Shaping a nanobody to the helices of a HEPN domain protein

How does a binder grip a helical surface where oily and aromatic side chains lie among charged and polar ones? It has to cover the nonpolar patches without stripping water from polar groups that get no partner in return. Here the target is a HEPN domain-containing protein from the Bacteroidota/Chlorobiota group, and the binder is a nanobody.

Target sequence: MNEQTRMDYIKYRFEKAYESLNDAKLLAQNKRWNSCVNRLYYAAFYSVIALLLTDNYDGLTHDGTRSQFNLKYIKDGKIDKEFGKLYSKLFDWRQKGDYGDLFDFTEEQVSPLINPTEKLLIEIQKRIIISTEE

Starting nanobody: EVQLVESGGGLVQPGGSLRLSCAASGRTFFFYSMGWFRQAPGKGRELVASITAYIGTTYYPDSVEGRFTISRDNAKRMVYLQMNSLRAEDTAVYYCAATLSLGARDEYDYWGQGTQVTVSS

A model of the two together, with the target as the first chain:
């Protein structure tokens, strides 16, 4: 993949990440907490996919993306470990929300994740900028 | 990081118009939300227009709503501020600024040197 095509894919993925984050905020305003968690996860997921494109990793599986993010950015401290914990929580809770018909998340559980998810997107953008300017 | 250079300031009569430009450097311009700030002598900087990255949502405070318009051209890496119906209170140094923050109304990380706008008879 050439550099311009990679930058176009990164732009596209961040557009989807920000759309998902905005959707999560609207769902939270309407007290739709399971759907809010789903959108928070996809905001994080799309941003991490964009980051991994700078490493020439273009896999799109949920498990593969989490594994590569932890290995390349969390383990050696390039991104603060608290963001790795956040990503894993969103990963797990999105699966619970998707497959657990009897499981409902609460405001107290989900609302505190919104701001940290936004901060994660910003940290990922900072890492992509560093990689692109090298 | 992104570097910003403003231009287009000058002297204009009340009721006149002026267009400010901000040239940005770097391949990562499209990540940034952009804003125009102004600072009159003895006052703090105030946001007068912002435009978000990606979607391009704009914001204006009441003091300039309907008179100022922000726009961006990602291909040319330019941000513009069209100022119409200028008043003496619009006299200030105008700064272009960039941020990664969502909403584009919070803290800005990167700043130009500023361009003077003077509205006087």

All structures and binding outcomes here are computed predictions, with no experimental measurements behind them. Residues are numbered sequentially along each chain, not by an antibody scheme. Each variant is built on, and compared with, the best design so far, called the parent.

1. Are L102F and G103D together predicted to help binding, hinder it, or neither? They help greatly, and both are carried forward. In the binder's CDR3 loop, Leu102 touches the target's Tyr18 and Glu118, whereas Phe102 also reaches Leu21, Leu121, Ile122 and Gln125. The backbone of binder Leu100 gains a hydrogen bond to Gln125. The ring plausibly fills a nonpolar patch between helices, but although position 103 makes no steady contact before or after, the credit cannot be divided.

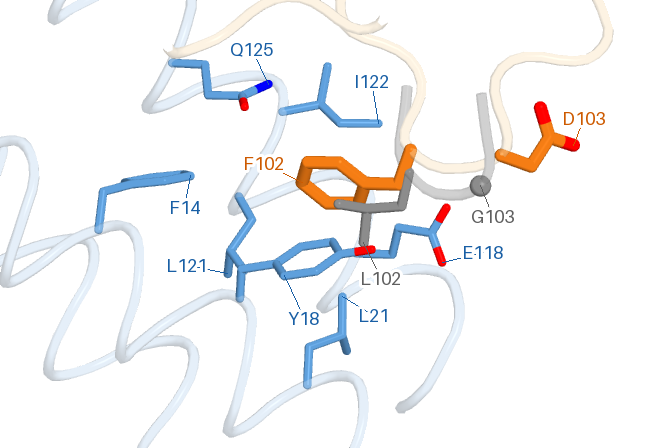
L102F and G103D near target Tyr18, Leu21, Leu121 and Ile122, with old side chains gray, new ones orange and target residues blue. Here and below, any dashes link polar atoms that lie close in one sampled model; the description keeps to bonds found in a majority of the models.

2. Does F30K cost anything in predicted binding? Yes, binding weakens, and the parent stays. Phe30 in CDR1 rests against the target's Lys11, while the lysine variant adopts a different pose, with a backbone hydrogen bond to target Tyr9. A positive charge may be unwelcome beside Lys11, though the changed pose makes any local explanation uncertain.

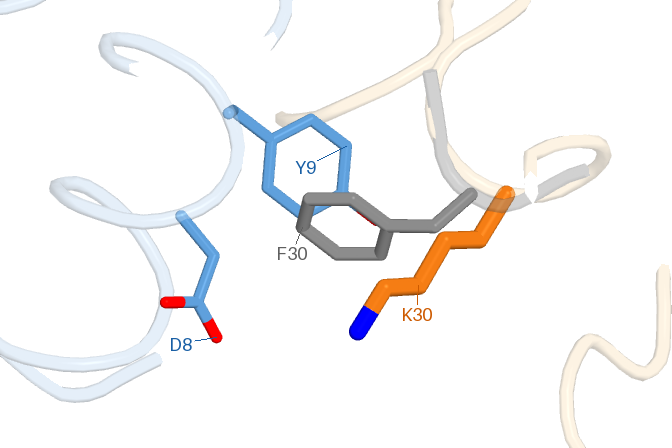
F30K near target Asp8 and Tyr9, with the old binder laid onto the new pose.

3. How, does F102Y change modelled binding? It erodes it, so Phe102 remains. Tyrosine keeps the target's Tyr18 and Glu118 and forms hydrogen bonds with Asn22 and Glu118, but leaves Leu21, Leu121, Ile122 and Gln125. Binder Leu100 also loses its bond to Gln125. Satisfying the hydroxyl seems to draw the ring off the nonpolar patch.

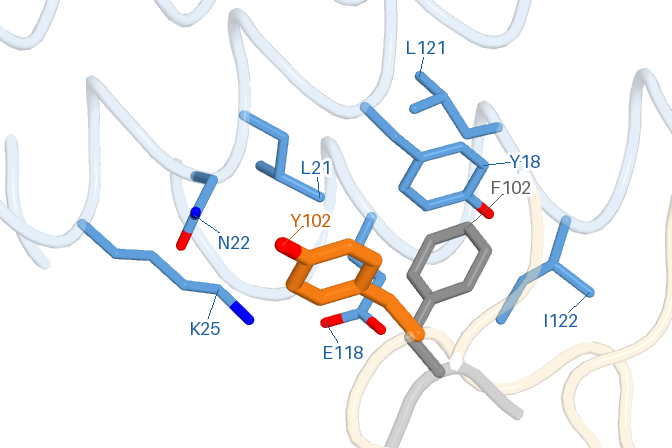
F102Y among target Tyr18, Leu21, Asn22, Glu118 and Ile122.

4. What is the predicted effect of F102H on binding? Negative, and the parent stands. Of phenylalanine's broad set of target partners, histidine retains only Tyr18, and binder Leu100 lets go of Gln125. This smaller, more polar ring is probably a poor match for leucine and isoleucine neighbors.

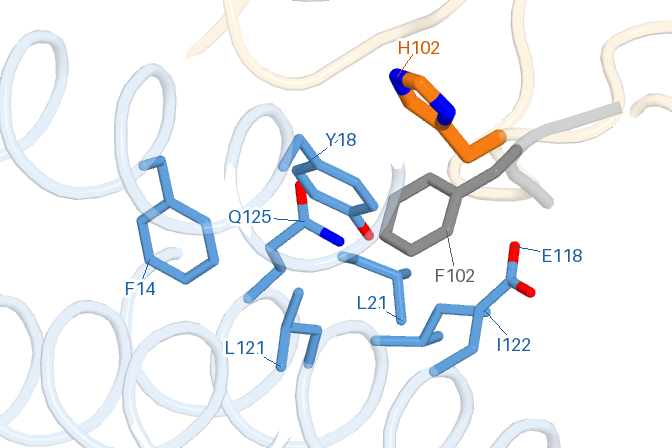
F102H among target Tyr18, Leu21, Leu121 and Ile122.

5. Are A53K and F102W together expected to make the binder stickier? No, far less sticky, and neither is kept. In the parent, Ala53 of CDR2 only grazes the target's Tyr18, which Phe102 also contacts. The variant cannot be placed reliably on the target, so there are no new contacts to read. Either larger side chain could crowd this area.

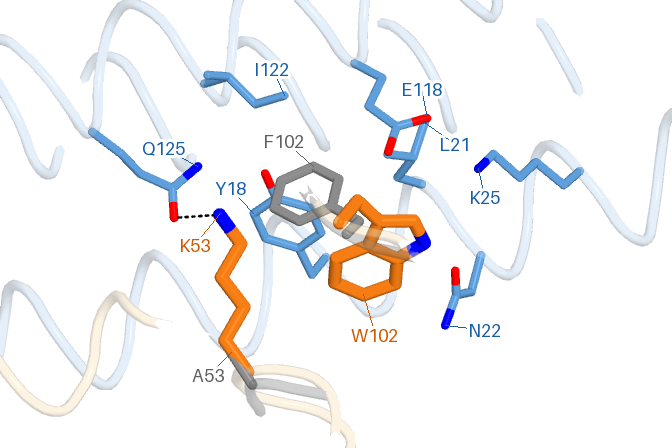
F102W and A53K near target Tyr18, Leu21, Asn22 and Ile122.

6. What is the computed verdict on F31M: a help, a hindrance, or neither? A help, and this variant becomes the parent. Met31 in CDR1 touches the same target residues as phenylalanine: Phe14, Gln125, Ile128 and Ile129. Nearby, binder Arg27 and Thr28 gain backbone hydrogen bonds to target Glu133, while binder Glu1 loses its own and Leu100 leaves target Lys126. A flexible nonpolar chain may let the loop settle better than a rigid ring does.

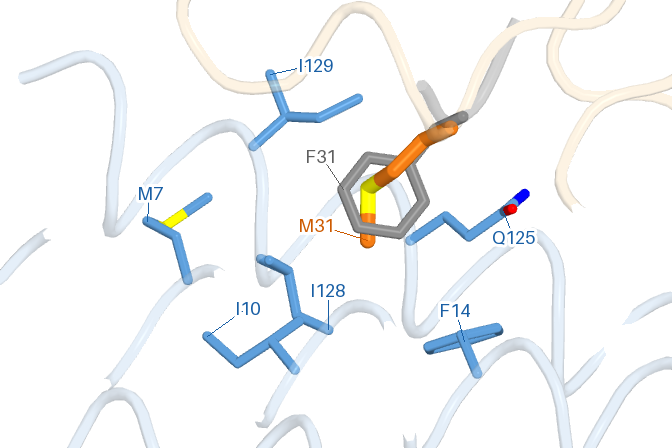
F31M among target Phe14, Gln125, Ile128 and Ile129.

7. Does L100M carry a cost in modelled binding? Yes, a large one, so leucine stays. Leu100 in CDR3 lies against the target's Gln125 and Ile129. Methionine keeps Ile129 and the backbone bond to Gln125, but its side chain trades Gln125 for Lys126. In CDR1, Phe30 loses target Met7 and Met31 loses Ile129, suggesting that the longer chain unsettles the neighboring loop.

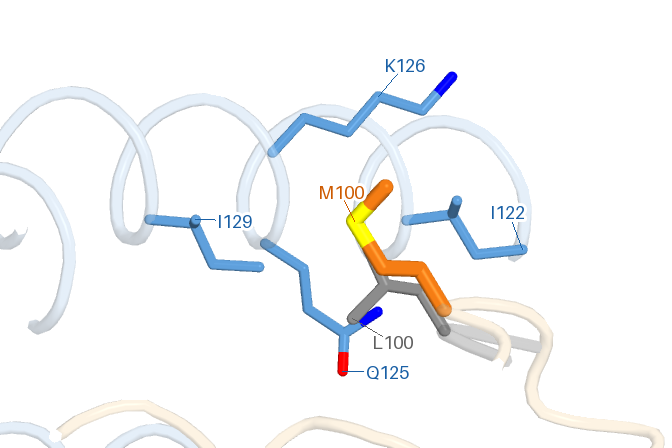
L100M beside target Ile122, Gln125, Lys126 and Ile129.

8. Briefly, how does L100I alter predicted binding? It weakens it, and the parent is retained. The backbone bond to target Gln125 survives, but the side chain moves from Gln125 and Ile129 to Ile122 and Lys126. Because isoleucine and leucine are alike in size and greasiness, the position of the branch probably matters.

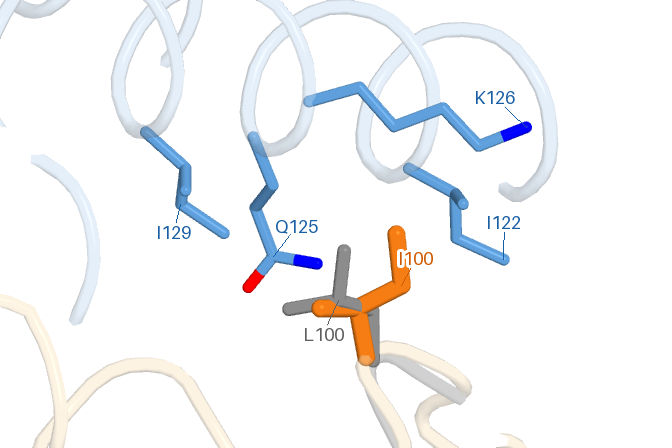
L100I beside target Ile122, Gln125, Lys126 and Ile129.

9. What effect is L100F predicted to have on binding? A strongly negative one, so it is dropped. The ring touches the target's Ile122, Lys126 and Ile129, but gives up both the packing and the hydrogen bond with Gln125. Binder Phe30 and Met31 lose the same contacts as with L100M. Every replacement for leucine shifts from Gln125 toward Lys126, which points to a site selective for shape.

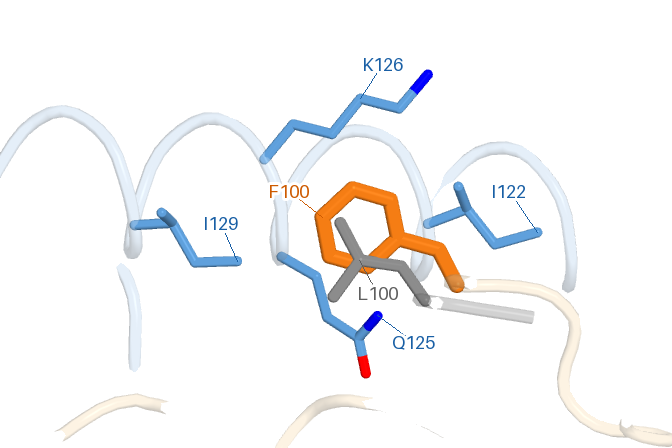
L100F beside target Ile122, Gln125, Lys126 and Ile129.

10. Are F30D and I55N together likely to make the binder stickier? No, predicted binding falls sharply, and the parent stays. Asp30 forms a salt bridge with target Lys11 but lacks phenylalanine's contact with Met7. In CDR2, Asn55 keeps isoleucine's contact with target Tyr18 and adds a hydrogen bond to it. Binder Arg27 and Thr28 lose their backbone bonds to Glu133. Removing the ring may be costly, as F30K suggests, but either substitution could contribute.

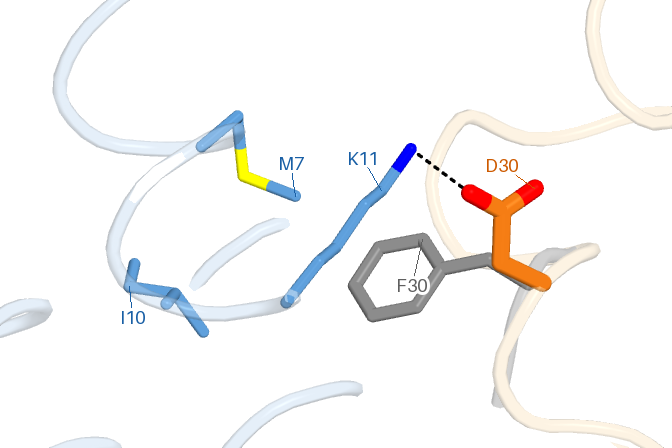
F30D near target Met7, Ile10 and Lys11.

11. Is T28K modelled as a help, a hindrance, or neither? A major hindrance, and it is not kept. Thr28 in CDR1 touches the target's Ile129 and bonds to Glu133 through both backbone and side chain. Lysine, despite its positive charge, abandons Glu133, lying along Met7, Ile129 and Thr132 and bonding to the Thr132 backbone. Binder Arg27, Met31 and Tyr32 also lose contacts, so the short threonine appears to hold the loop in place.

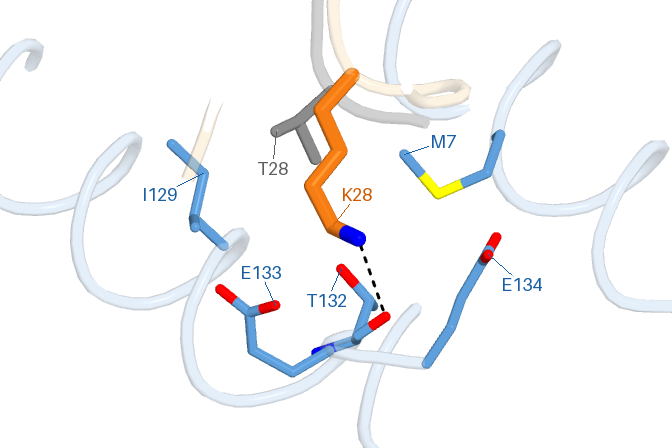
T28K near target Met7, Ile129, Thr132 and Glu133.

12. Do G26R and I55R together cost any predicted binding? No, it holds about level, and the parent is unchanged. Position 26 in CDR1 only brushes target Glu133 as either glycine or arginine. Arg55 keeps target Tyr18 and reaches Asn22, while binder Arg27 and Thr28 lose their hydrogen bonds to Glu133. Gains and losses may cancel, and neither arginine forms a salt bridge.

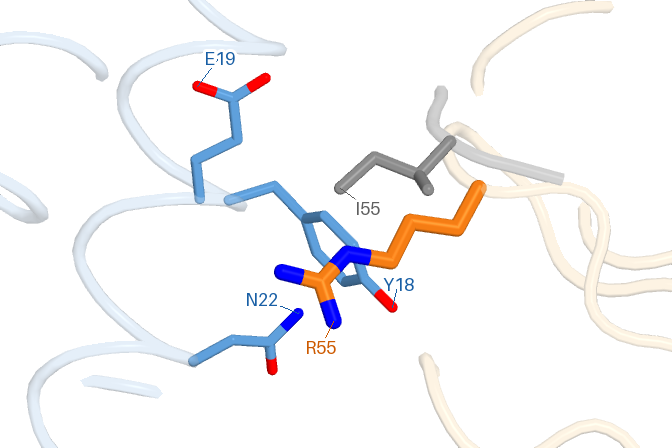
I55R near target Tyr18, Glu19 and Asn22.

13. In short, how do M31S and D103E change computed binding? They erode it severely, and both are discarded. Met31 covers the target's Phe14, Gln125, Ile128 and Ile129, whereas Asp103 hardly meets Glu118. The variant has no dependable bound structure. Small, polar serine would probably leave the nonpolar patch uncovered, but a contribution from Glu103 cannot be excluded.

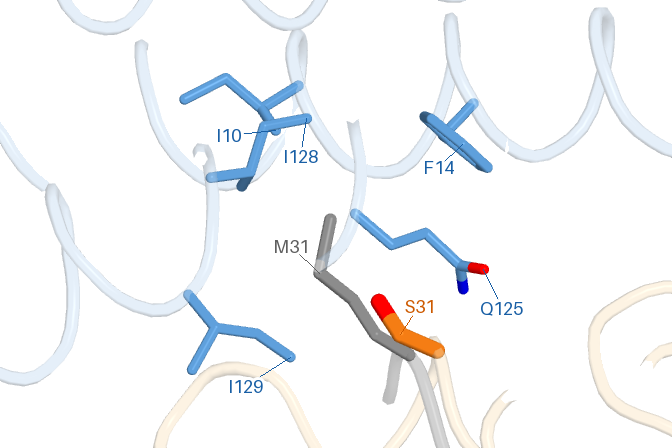
M31S near target Phe14, Gln125, Ile128 and Ile129.

14. What is the modelled effect of I55D on binding? Positive, and this variant becomes the parent. Aspartate preserves isoleucine's contact with target Tyr18 and adds a hydrogen bond, plausibly a good use of the tyrosine hydroxyl. The gain comes despite binder Thr28 packing less on Glu133 and Met31 leaving Ile129. Asn55 also bonds to Tyr18, but appears only alongside F30D, so whether the charge matters remains open.

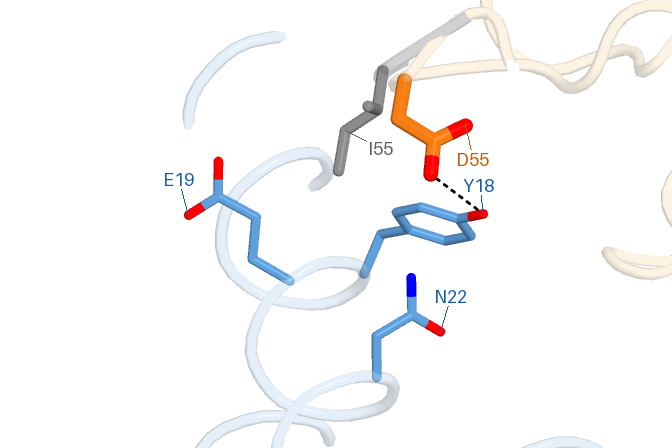
I55D near target Tyr18, Glu19 and Asn22.

15. Are Y54F and A104G together expected to make the binder stickier? No, less sticky, so the parent stays. Phe54 in CDR2 still contacts the target's Phe14, Glu15 and Tyr18, but lacks tyrosine's hydrogen bond to Gln125. The backbone bond to Gln125 from binder Leu100 gives way to one from Met31. Position 104 has no steady contact either way. The missing hydroxyl is a plausible cause, though glycine could also loosen CDR3.

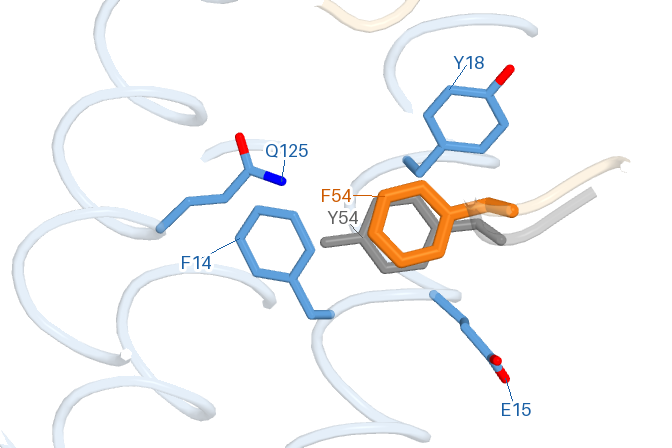
Y54F among target Phe14, Glu15, Tyr18 and Gln125.

The best design overall is variant 14, which carries F31M, I55D, L102F and G103D. It is predicted to bind far better than the start, with a confidently modelled interface.

Final nanobody: EVQLVESGGGLVQPGGSLRLSCAASGRTFFMYSMGWFRQAPGKGRELVASITAYDGTTYYPDSVEGRFTISRDNAKRMVYLQMNSLRAEDTAVYYCAATLSFDARDEYDYWGQGTQVTVSS

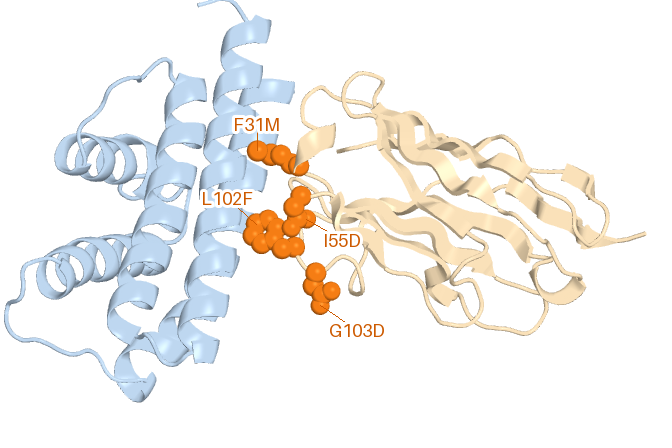
The whole final complex, with the target pale blue, the binder pale orange and side chains that differ from the start as orange spheres.

So what does this target want from a binder? The predictions favor closely fitted nonpolar side chains at the center: Phe102 on the patch around target Tyr18, Leu21, Leu121 and Ile122, Leu100 against Gln125 and Ile129, and flexible Met31 against Phe14 and Ile128. They also favor keeping Phe30 on target Lys11. Around this core they favor well-placed polar groups: Asp55 bonded to target Tyr18, the Leu100 backbone and probably the Tyr54 hydroxyl bonded to Gln125, and short Thr28 bonded to Glu133. Binder Arg27, salt-bridged to Glu3, and Tyr32, resting on Ile129, complete the interface but are never varied.

The predictions argue against polar rings at binder position 102, other nonpolar shapes at 100, and lysine at 28 or 30. Less certainly, since they come with other substitutions, they also discourage Trp102, Lys53, Ser31 and Asp30. A new hydrogen bond appears most useful when the existing packing at that position survives.